An exposed β-strand beside a helical surface poses a mixed chemical problem: backbone groups, charges and hydrophobic side chains all give up water when a binder covers them. Such was the site on this target, a DUF3168 domain-containing protein from Hyphomicrobiales. All structures and outcomes here were computed from predicted complexes, and none was measured.

Target sequence: MTNLATRDAVKALVAALQSDTALGAFTITDRPARPSALPHIRVGPVSEEPWSTGTSNGAKLSVSLALTSRSGSFSLLVDAADAIAALLETPLTITAATSVVQRLTTTRFAHEPSGNLERATLSVALLIDLGDAP

Starting minibinder: PETYRIKRAKRIRAGGRTYRLPEPPPGKPTTVRFEGDSIFVRSDLNEVTYENLSEKQVRDFREEAKELARQ

Structure prediction before any mutation:
């Protein structure tokens, strides 16, 4: 039950990322970036813990997004982070669940000299309400 | 450790480069902390970190943070 809602929440996030025109230059996968597929967004890993109120059951998810681009494209990653933050202002459409909170919590930008890459690691917090029957 | 408290902003332009800052909650300060080639920007629980910056990039960011702190 909880695993299915988590999977549906992540699927909804991936779908939103894939359909966002501001992110159209990115290849989006659940695997590490390959040099020929830059710029790239890796979705995952996901951490999950139970979350509930006195009236509802839910889950708190932390979804990691790893953005990779070539050196000299730092602004591309900054713009992508802003696009993701803006995307999260609209509630995700999740089967049989309601997203209560959606936001970026941490963002880490780093230049990687050894590979001439720019990287950004974003943490997306999702609080999912599974609801209770009235 | 070198830390500045700055005015709320979504972005900071330093040395011709634009940096993203964390989304500040109302009434919460934004702090900028410098450590070597890294810069840590925090607003409440939200943090944006820049790592492996050049000396010039750190210097330019520091000068802009100082200016914003005076305001």
């Amino acid at each position: 039950m909880t695993n299915l809602a988590t999977r549906d929440a992540v699927k909804a996030l991936v779908a939103a990322l894939q359909s966002d025109t501001a992110l159209g230059a990115f290849t989006i996968t659940d695997r590490p970036a390959r040099p020929s597929a830059l710029p790239h967004i890796r979705v995952g890993p996901v951490s999950e813990e139970p979350w509930s109120t006195g009236t509802s059951n839910g889950a708190k998810l932390s979804v990691s997004l790893a953005l990779t681009s070539r050196s000299g494209s730092f602004s591309l990653l900054v713009d992508a982070a802003d696009a993701i933050a803006a995307l999260l202002e609209t509630p995700l459409t999740i089967t049989a669940a309601t997203s209560v909170v959606q936001r970026l919590t941490t963002t880490r930008f780093a230049h990687e000299p050894s590979g001439n890459l720019e990287r950004a690691t974003l943490s997306v917090a999702l609080l999912i309400d599974l609801g209770d029957a009235p | 450790p070198e830390t500045y408290r700055i005015k709320r902003a979504k972005r900071i332009r330093a040395g011709g480069r634009t940096y993203r800052l964390p989304e500040p909650p109302p009434g919460k300060p934004t702090t900028v902390r410098f450590e070597g080639d890294s810069i840590f920007v925090r607003s409440d629980l939200n943090e944006v970190t820049y790592e492996n910056l050049s000396e010039k990039q750190v210097r330019d960011f520091r000068e802009e943070a100082k200016e914003l702190a005076r305001q």

In the starting design, the first lead, binder residues Glu47 to Glu51 paired backbone to backbone with the target strand from Thr105 to His111. Binder Arg11 and Arg20 formed salt bridges to the target's helical aspartates, while binder Arg17, Tyr19 and Tyr50 gathered around target Phe74. All mutations were in the binder.

## Mutant 1: V41L, V48T

If tested, V41L with V48T should come out ahead of the starting design. Binder Thr48, on the pairing strand, stayed against target Phe109 and traded valine's nonpolar contact with target Thr107 for a hydrogen bond. Position 41 had no lasting target contact, and binder Glu51 lost its backbone bond to target His111. The new hydroxyl may have helped, but neither mutation was isolated. Both were carried forward.

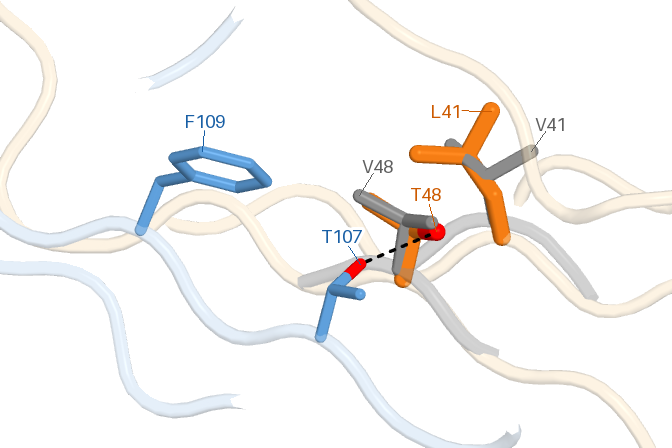
V48T and V41L with target Thr107 and Phe109 (old side chains gray, new ones orange, target residues blue). Here and below, any dashes link polar atoms that lie close in one sampled model; only those that persist from model to model count as bonds in the text.

## Mutant 2: R11H, R20Q

Grafting R11H and R20Q onto the current lead greatly loosened its predicted grip. Binder Arg11 had bridged target Asp79 and Asp82, and Arg20 had bridged Asp82. Both replacements hydrogen-bonded to Asp82, and Gln20 also to target Thr107, but largely neutral groups were apparently poor substitutes for positive charge.

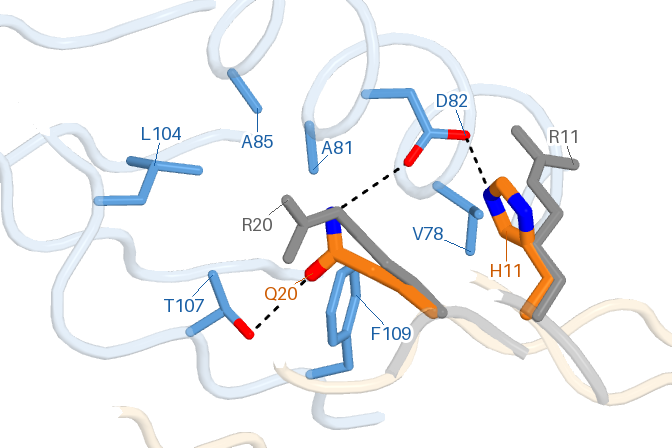
R20Q and R11H near target Asp82 and Thr107.

## Mutant 3: R20S, L45I

Per the model, binding after R20S and L45I moved downward. Binder Ser20 reduced the salt bridge with target Asp82 to a hydrogen bond. In a binder loop, Ile45 leaned on target Arg103, which leucine had only grazed, but this probably could not repay the lost charge.

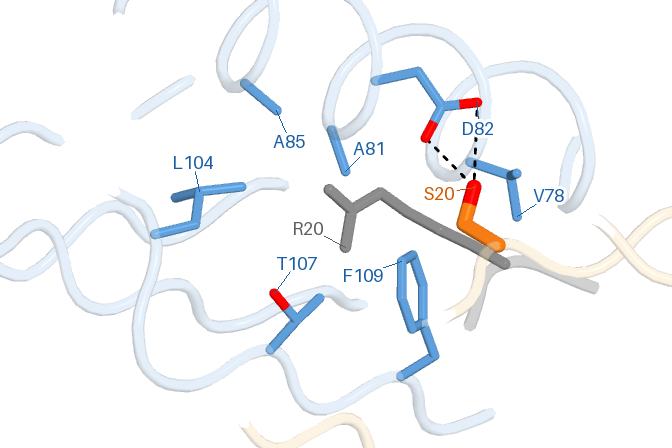
R20S near target Ala81 and Asp82.

## Mutant 4: E47M, Y50P, E51L

In this binder, E47M, Y50P and E51L sharply reduced predicted binding. No reliable complex emerged. All three sat on the pairing strand, where binder Tyr50 had covered target Phe74 and Phe109. Proline lacks both that ring and a backbone NH and suits strands poorly, making it a plausible suspect.

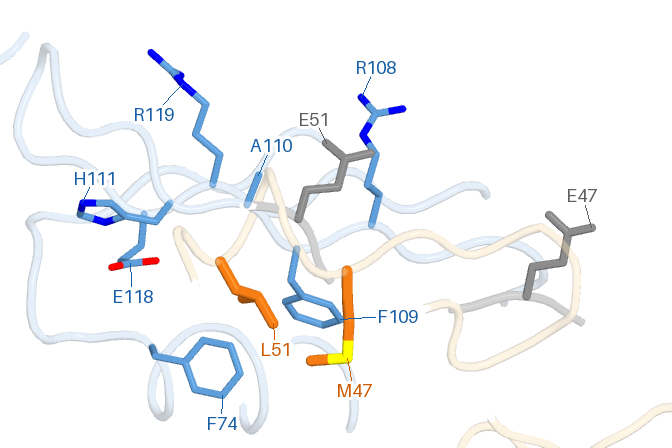
E51L and E47M laid onto the earlier design's pose, with target Arg108, Phe109 and Ala110.

## Mutant 5: R20Y, E51F

The R20Y, E51F mutant was predicted to perform far worse than the current lead. Its placement was uncertain, so new contacts could not be read. Tyrosine could not have reproduced binder Arg20's salt bridge to target Asp82, while Phe51 replaced a side chain that had lain against target Arg108 and Ala110.

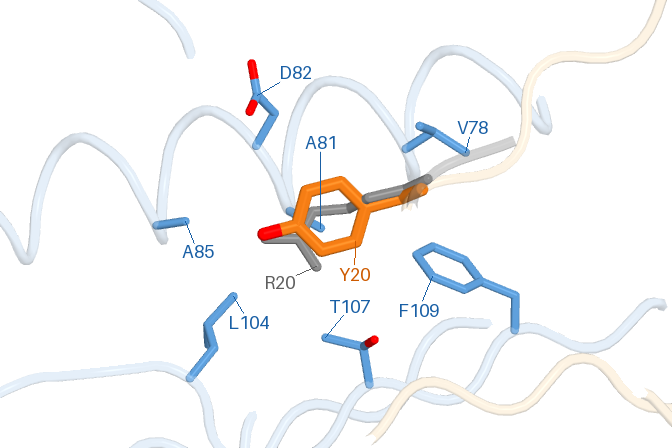
R20Y near target Val78, Ala81 and Asp82.

## Mutant 6: N46A, T49N, E51Y

N46A, T49N and E51Y together should test about level with the current lead. Binder Ala46 exchanged a hydrogen bond to target Arg103 for contact with Thr105. Binder Asn49 kept its backbone bonds but left target Arg108, while Tyr51 preserved glutamate's contacts with Arg108 and Ala110. Intact strand pairing may explain the tolerance. The lead stayed unchanged.

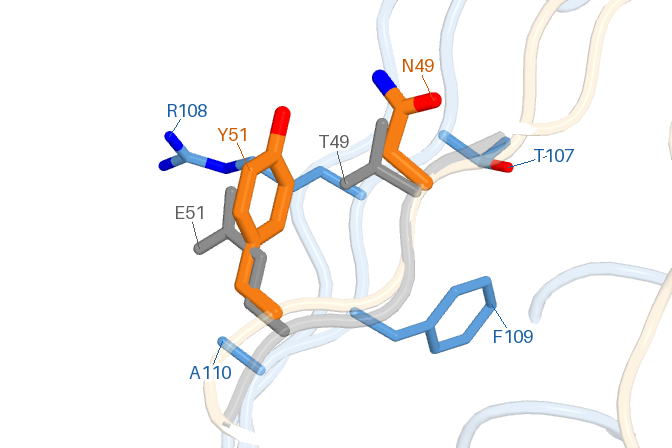
E51Y and T49N along target Thr107 to Ala110.

## Mutant 7: N46S, T49I

Adding N46S and T49I improved the predicted grip. Binder Ile49 retained threonine's backbone bonds to target Thr107 and Phe109 and its contact with Arg108. Isoleucine favors strands and may better suit that arginine's aliphatic stem. Binder Ser46 gave up the hydrogen bond to target Arg103. Elsewhere, binder Arg20 reached target Ala81, and Glu51 left Ala110. Both mutations were kept, with the credit unresolved.

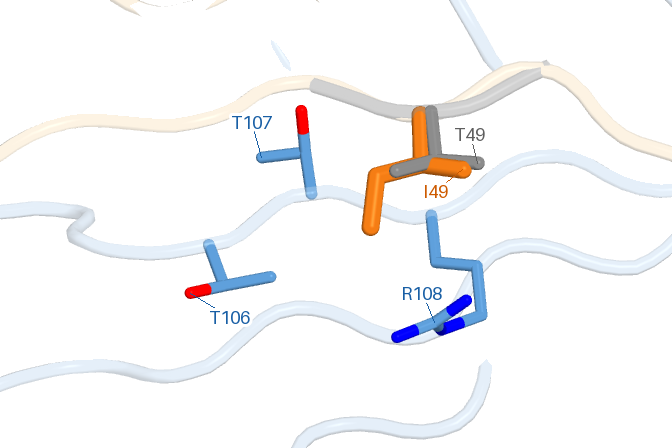
T49I beside target Thr106, Thr107 and Arg108.

## Mutant 8: E47D, Y50E

Modelled binding after E47D and Y50E fell steeply. The binder could not be placed with confidence. Glu50 would have brought a charge to the hydrophobic target Phe74 and Phe109 in place of a ring, and aspartate at binder position 47 is a poor strand former. Either could have contributed.

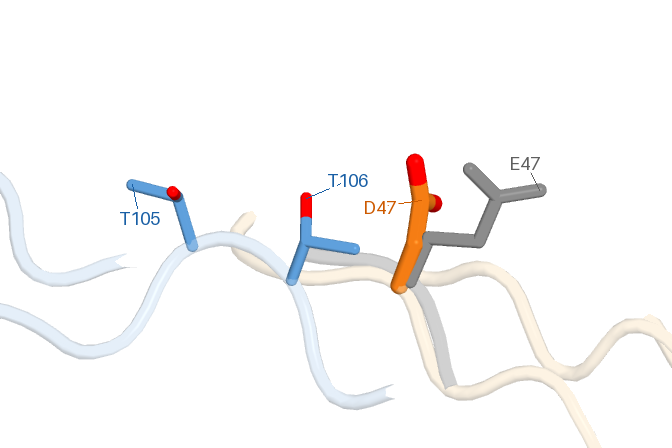
E47D beside target Thr105 and Thr106.

## Mutant 9: P25S, T30I, S54T

P25S, T30I and S54T boosted predicted binding. None of these positions, two in loops and one in a strand, touched the target consistently before or after. However, binder Ser46, Glu47 and Glu51 gained contacts with target Thr105, Thr106 and Ala110, respectively, suggesting an indirect change in fit. All three mutations were carried forward.

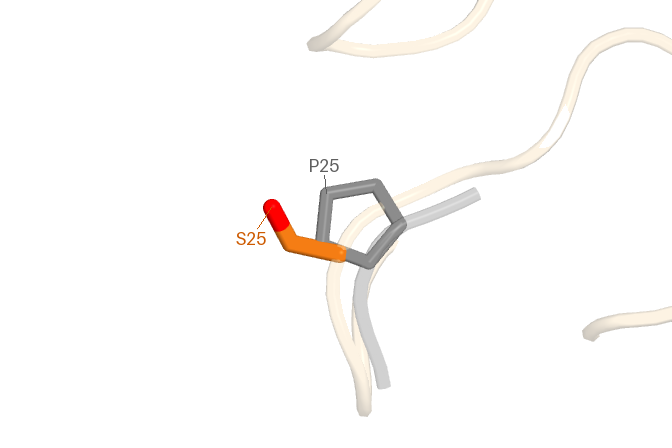
P25S, with no target residue close enough to be drawn.

## Mutant 10: R11E, I49W

Against the target, the R11E, I49W mutant was expected to perform worse than the current lead. Binder Trp49 kept the backbone pairing and the contact with target Arg108. Binder Glu11 lost both salt bridges, so the likelier cause was an acid replacing the partner of target Asp79 and Asp82.

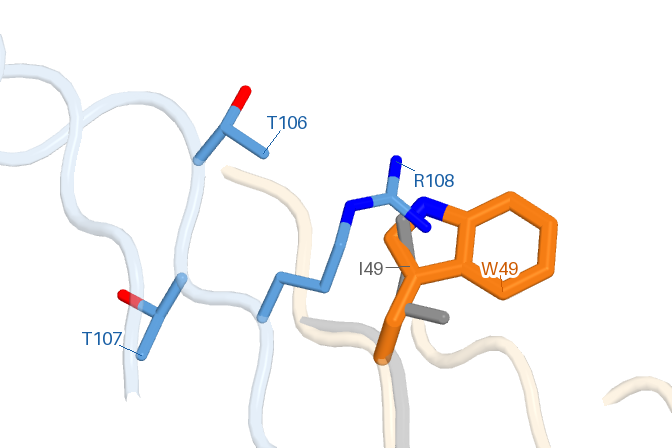
I49W beside target Thr106, Thr107 and Arg108.

## Mutant 11: R11K, R20L, Y50W

If tested, R11K, R20L and Y50W should finish far behind the current lead. Binder Lys11 bridged only target Asp82, missing Asp79, and Leu20 kept the nonpolar contacts but no salt bridge. Binder Trp50 touched target Val78 and Phe109 but left Phe74, as did Tyr19. Both the charged and the aromatic contacts appeared to suffer.

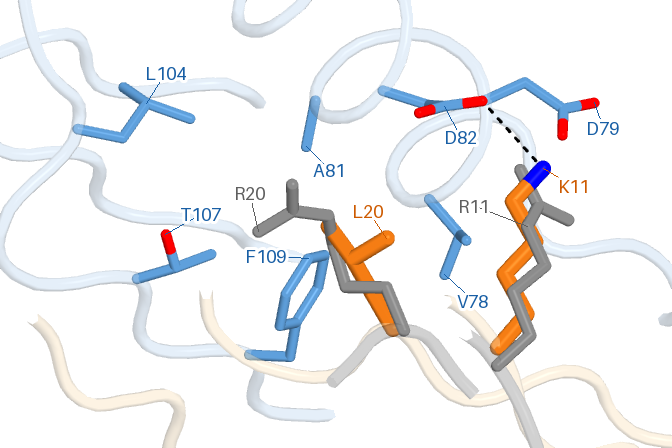
R20L and R11K near target Asp79, Ala81, Asp82 and Phe109.

## Mutant 12: E47D, E51K

Introducing E47D and E51K loosened the modelled grip considerably. Binder Asp47 stayed paired and hydrogen-bonded to target Thr106. Binder Glu51 had by now regained its original salt bridge to target Arg108; lysine lost this and the contact with Ala110, possibly through repulsion by the arginine. Binder Tyr19 also left target Phe74.

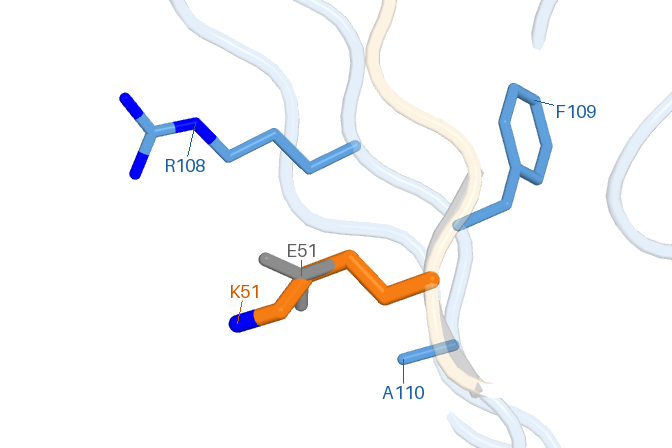
E51K with target Arg108, Phe109 and Ala110.

## Mutant 13: Y19W, R20I, L45V

Per the model, Y19W, R20I and L45V sent binding sharply downward. Binder Trp19 lost tyrosine's contact with target Phe74. Binder Ile20 touched target Val78, Ala81, Asp82 and Phe109, but covering an aspartate without pairing its charge was probably costly. Binder Val45 met target Arg103, and Thr48 lost its hydrogen bond to Thr107.

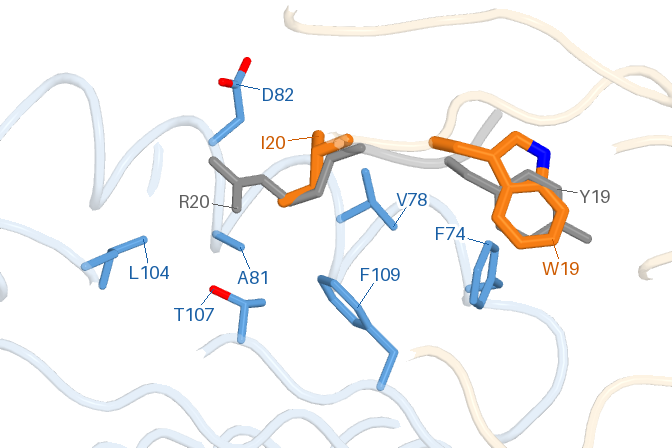
R20I and Y19W near target Phe74, Val78, Asp82 and Phe109.

## Mutant 14: R20Q, Y50K

R20Q with Y50K greatly reduced computed binding. The prediction settled on no dependable arrangement. The pair removed a positive charge from beside target Asp82 and replaced the ring against target Phe74 and Phe109 with a charged chain, presumably mismatching both surfaces.

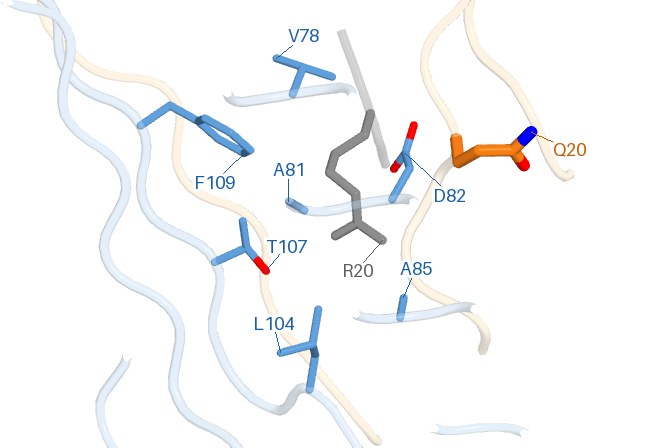
R20Q near target Ala81, Asp82 and Thr107.

## Mutant 15: R17K, Y50T

The R17K, Y50T mutant was predicted to fare much worse than the current lead. Binder Lys17 still lay against target Phe74, whereas Thr50 lost Phe74 and only brushed Phe109. Threonine suits strands, so lost aromatic bulk seemed the likelier cause. Binder Arg20 and Glu51 also left target Ala81 and Ala110, respectively.

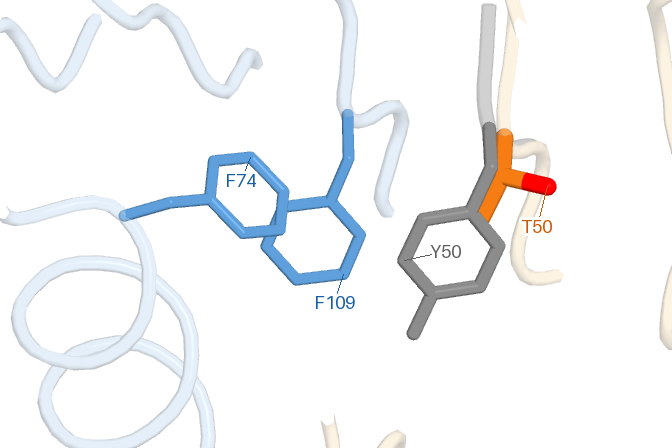
Y50T with target Phe74 and Phe109.

## Mutant 16: E47T, E51I

E47T with E51I should test well behind the current lead. No trustworthy complex was obtained, although both replacements favor strands. Binder Glu47 had touched target Thr106, and Glu51 had bridged Arg108. With no new contacts to read, the size of the loss remained unexplained.

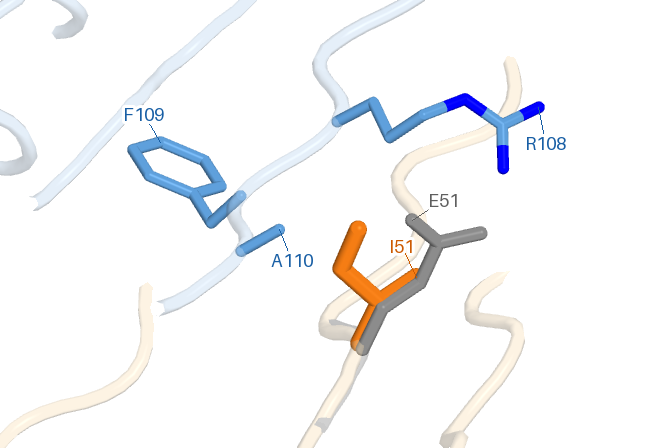
E51I laid onto the earlier design's pose, with target Arg108, Phe109 and Ala110.

## Mutant 17: K10P, P24T, T48I

Grafting on K10P, P24T and T48I tightened the predicted grip. Binder Ile48 gave up the hydrogen bond to target Thr107 and nestled against both Thr107 and Phe109, so a hydroxyl there appeared dispensable. The two loop mutations made no lasting target contact, but binder Glu23 gained a salt bridge to target Arg103, perhaps because neighboring P24T freed its loop. Binder Glu47 also gained a hydrogen bond to target Thr106. All three mutations were kept.

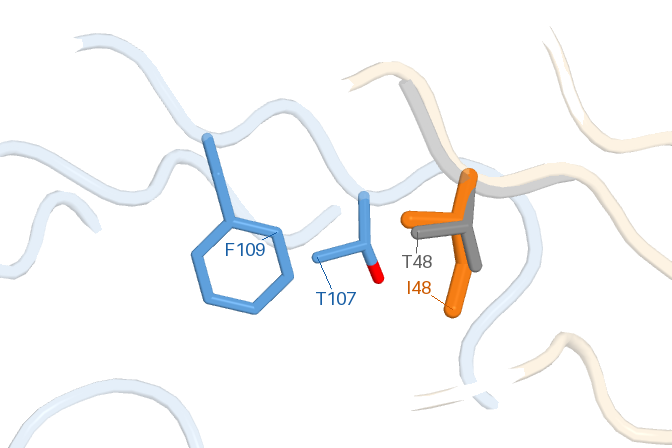
T48I with target Thr107 and Phe109.

## Mutant 18: R11F, R20V, I48M

Modelled binding after R11F, R20V and I48M dropped far below the current lead's. The binder's position was unresolved. Both arginines serving target Asp79 and Asp82 had become hydrophobic, a likely cause, though flexible Met48 might also have fitted target Thr107 and Phe109 less well.

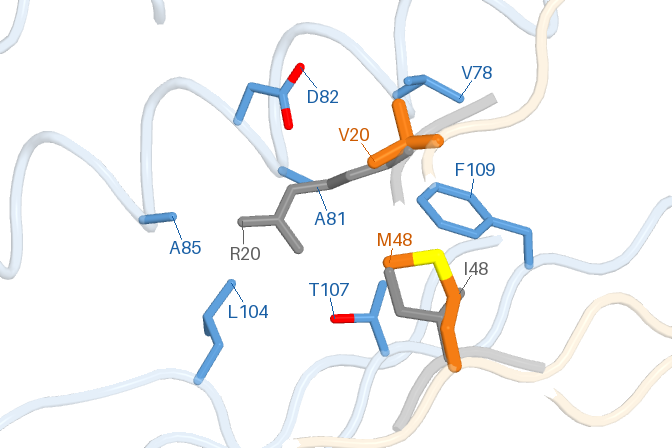
R20V and I48M near target Asp82, Thr107 and Phe109.

## Mutant 19: R11Y, E23Q

In this binder, R11Y and E23Q strongly reduced predicted binding. Neither new residue held a target contact: Tyr11 lost the salt bridges to target Asp79 and Asp82, and Gln23 lost the one to Arg103. Binder Glu47's hydrogen bond to target Thr106 also disappeared. Losing charge pairs in two places probably explained the drop.

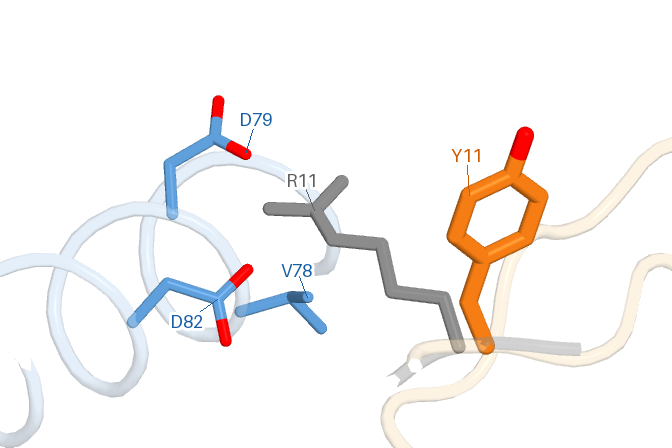
R11Y near target Val78, Asp79 and Asp82.

## What the predictions favored

The best design was mutant 17, predicted to bind far better than the start, with a confidently modelled interface. It carried K10P, P24T, P25S, T30I, V41L, N46S, V48I, T49I and S54T.

Final sequence: PETYRIKRAPRIRAGGRTYRLPETSPGKPITVRFEGDSIFLRSDLSEIIYENLTEKQVRDFREEAKELARQ

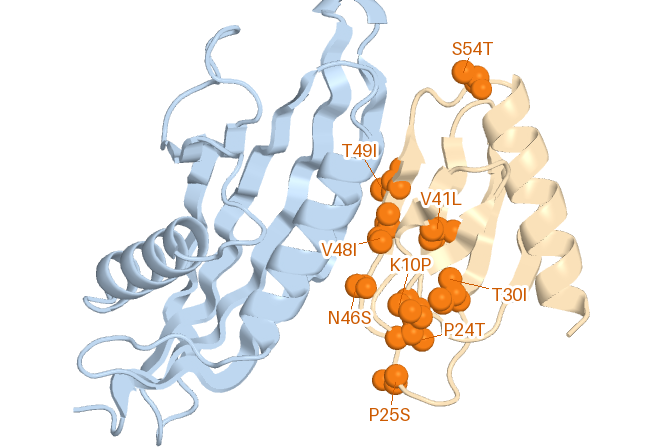
The final complex, with the target pale blue, the binder pale orange and side chains that differ from the start as orange spheres.

The predictions favored a binder strand at positions 47 to 51 paired with target Thr105 to Phe109, with β-branched side chains at 48 and 49, isoleucine in the best design. Around target Phe74 and Phe109 they favored binder Tyr50, supported at Phe74 by Tyr19 and Arg17. Target Asp79 and Asp82 were best served by binder Arg11 and Arg20. Binder Glu23 and Glu51 complemented target Arg103 and Arg108, although tyrosine at 51 was tolerated in one combination.

Because mutations always came in groups, individual effects remained inferences. Still, every mutant that replaced binder Arg11, Arg20, Glu47 or Tyr50 lost predicted binding. The predictions argued against trading those arginines for neutral or acidic groups, placing lysine opposite target Arg108, or putting proline, a charge or a small side chain at binder position 50.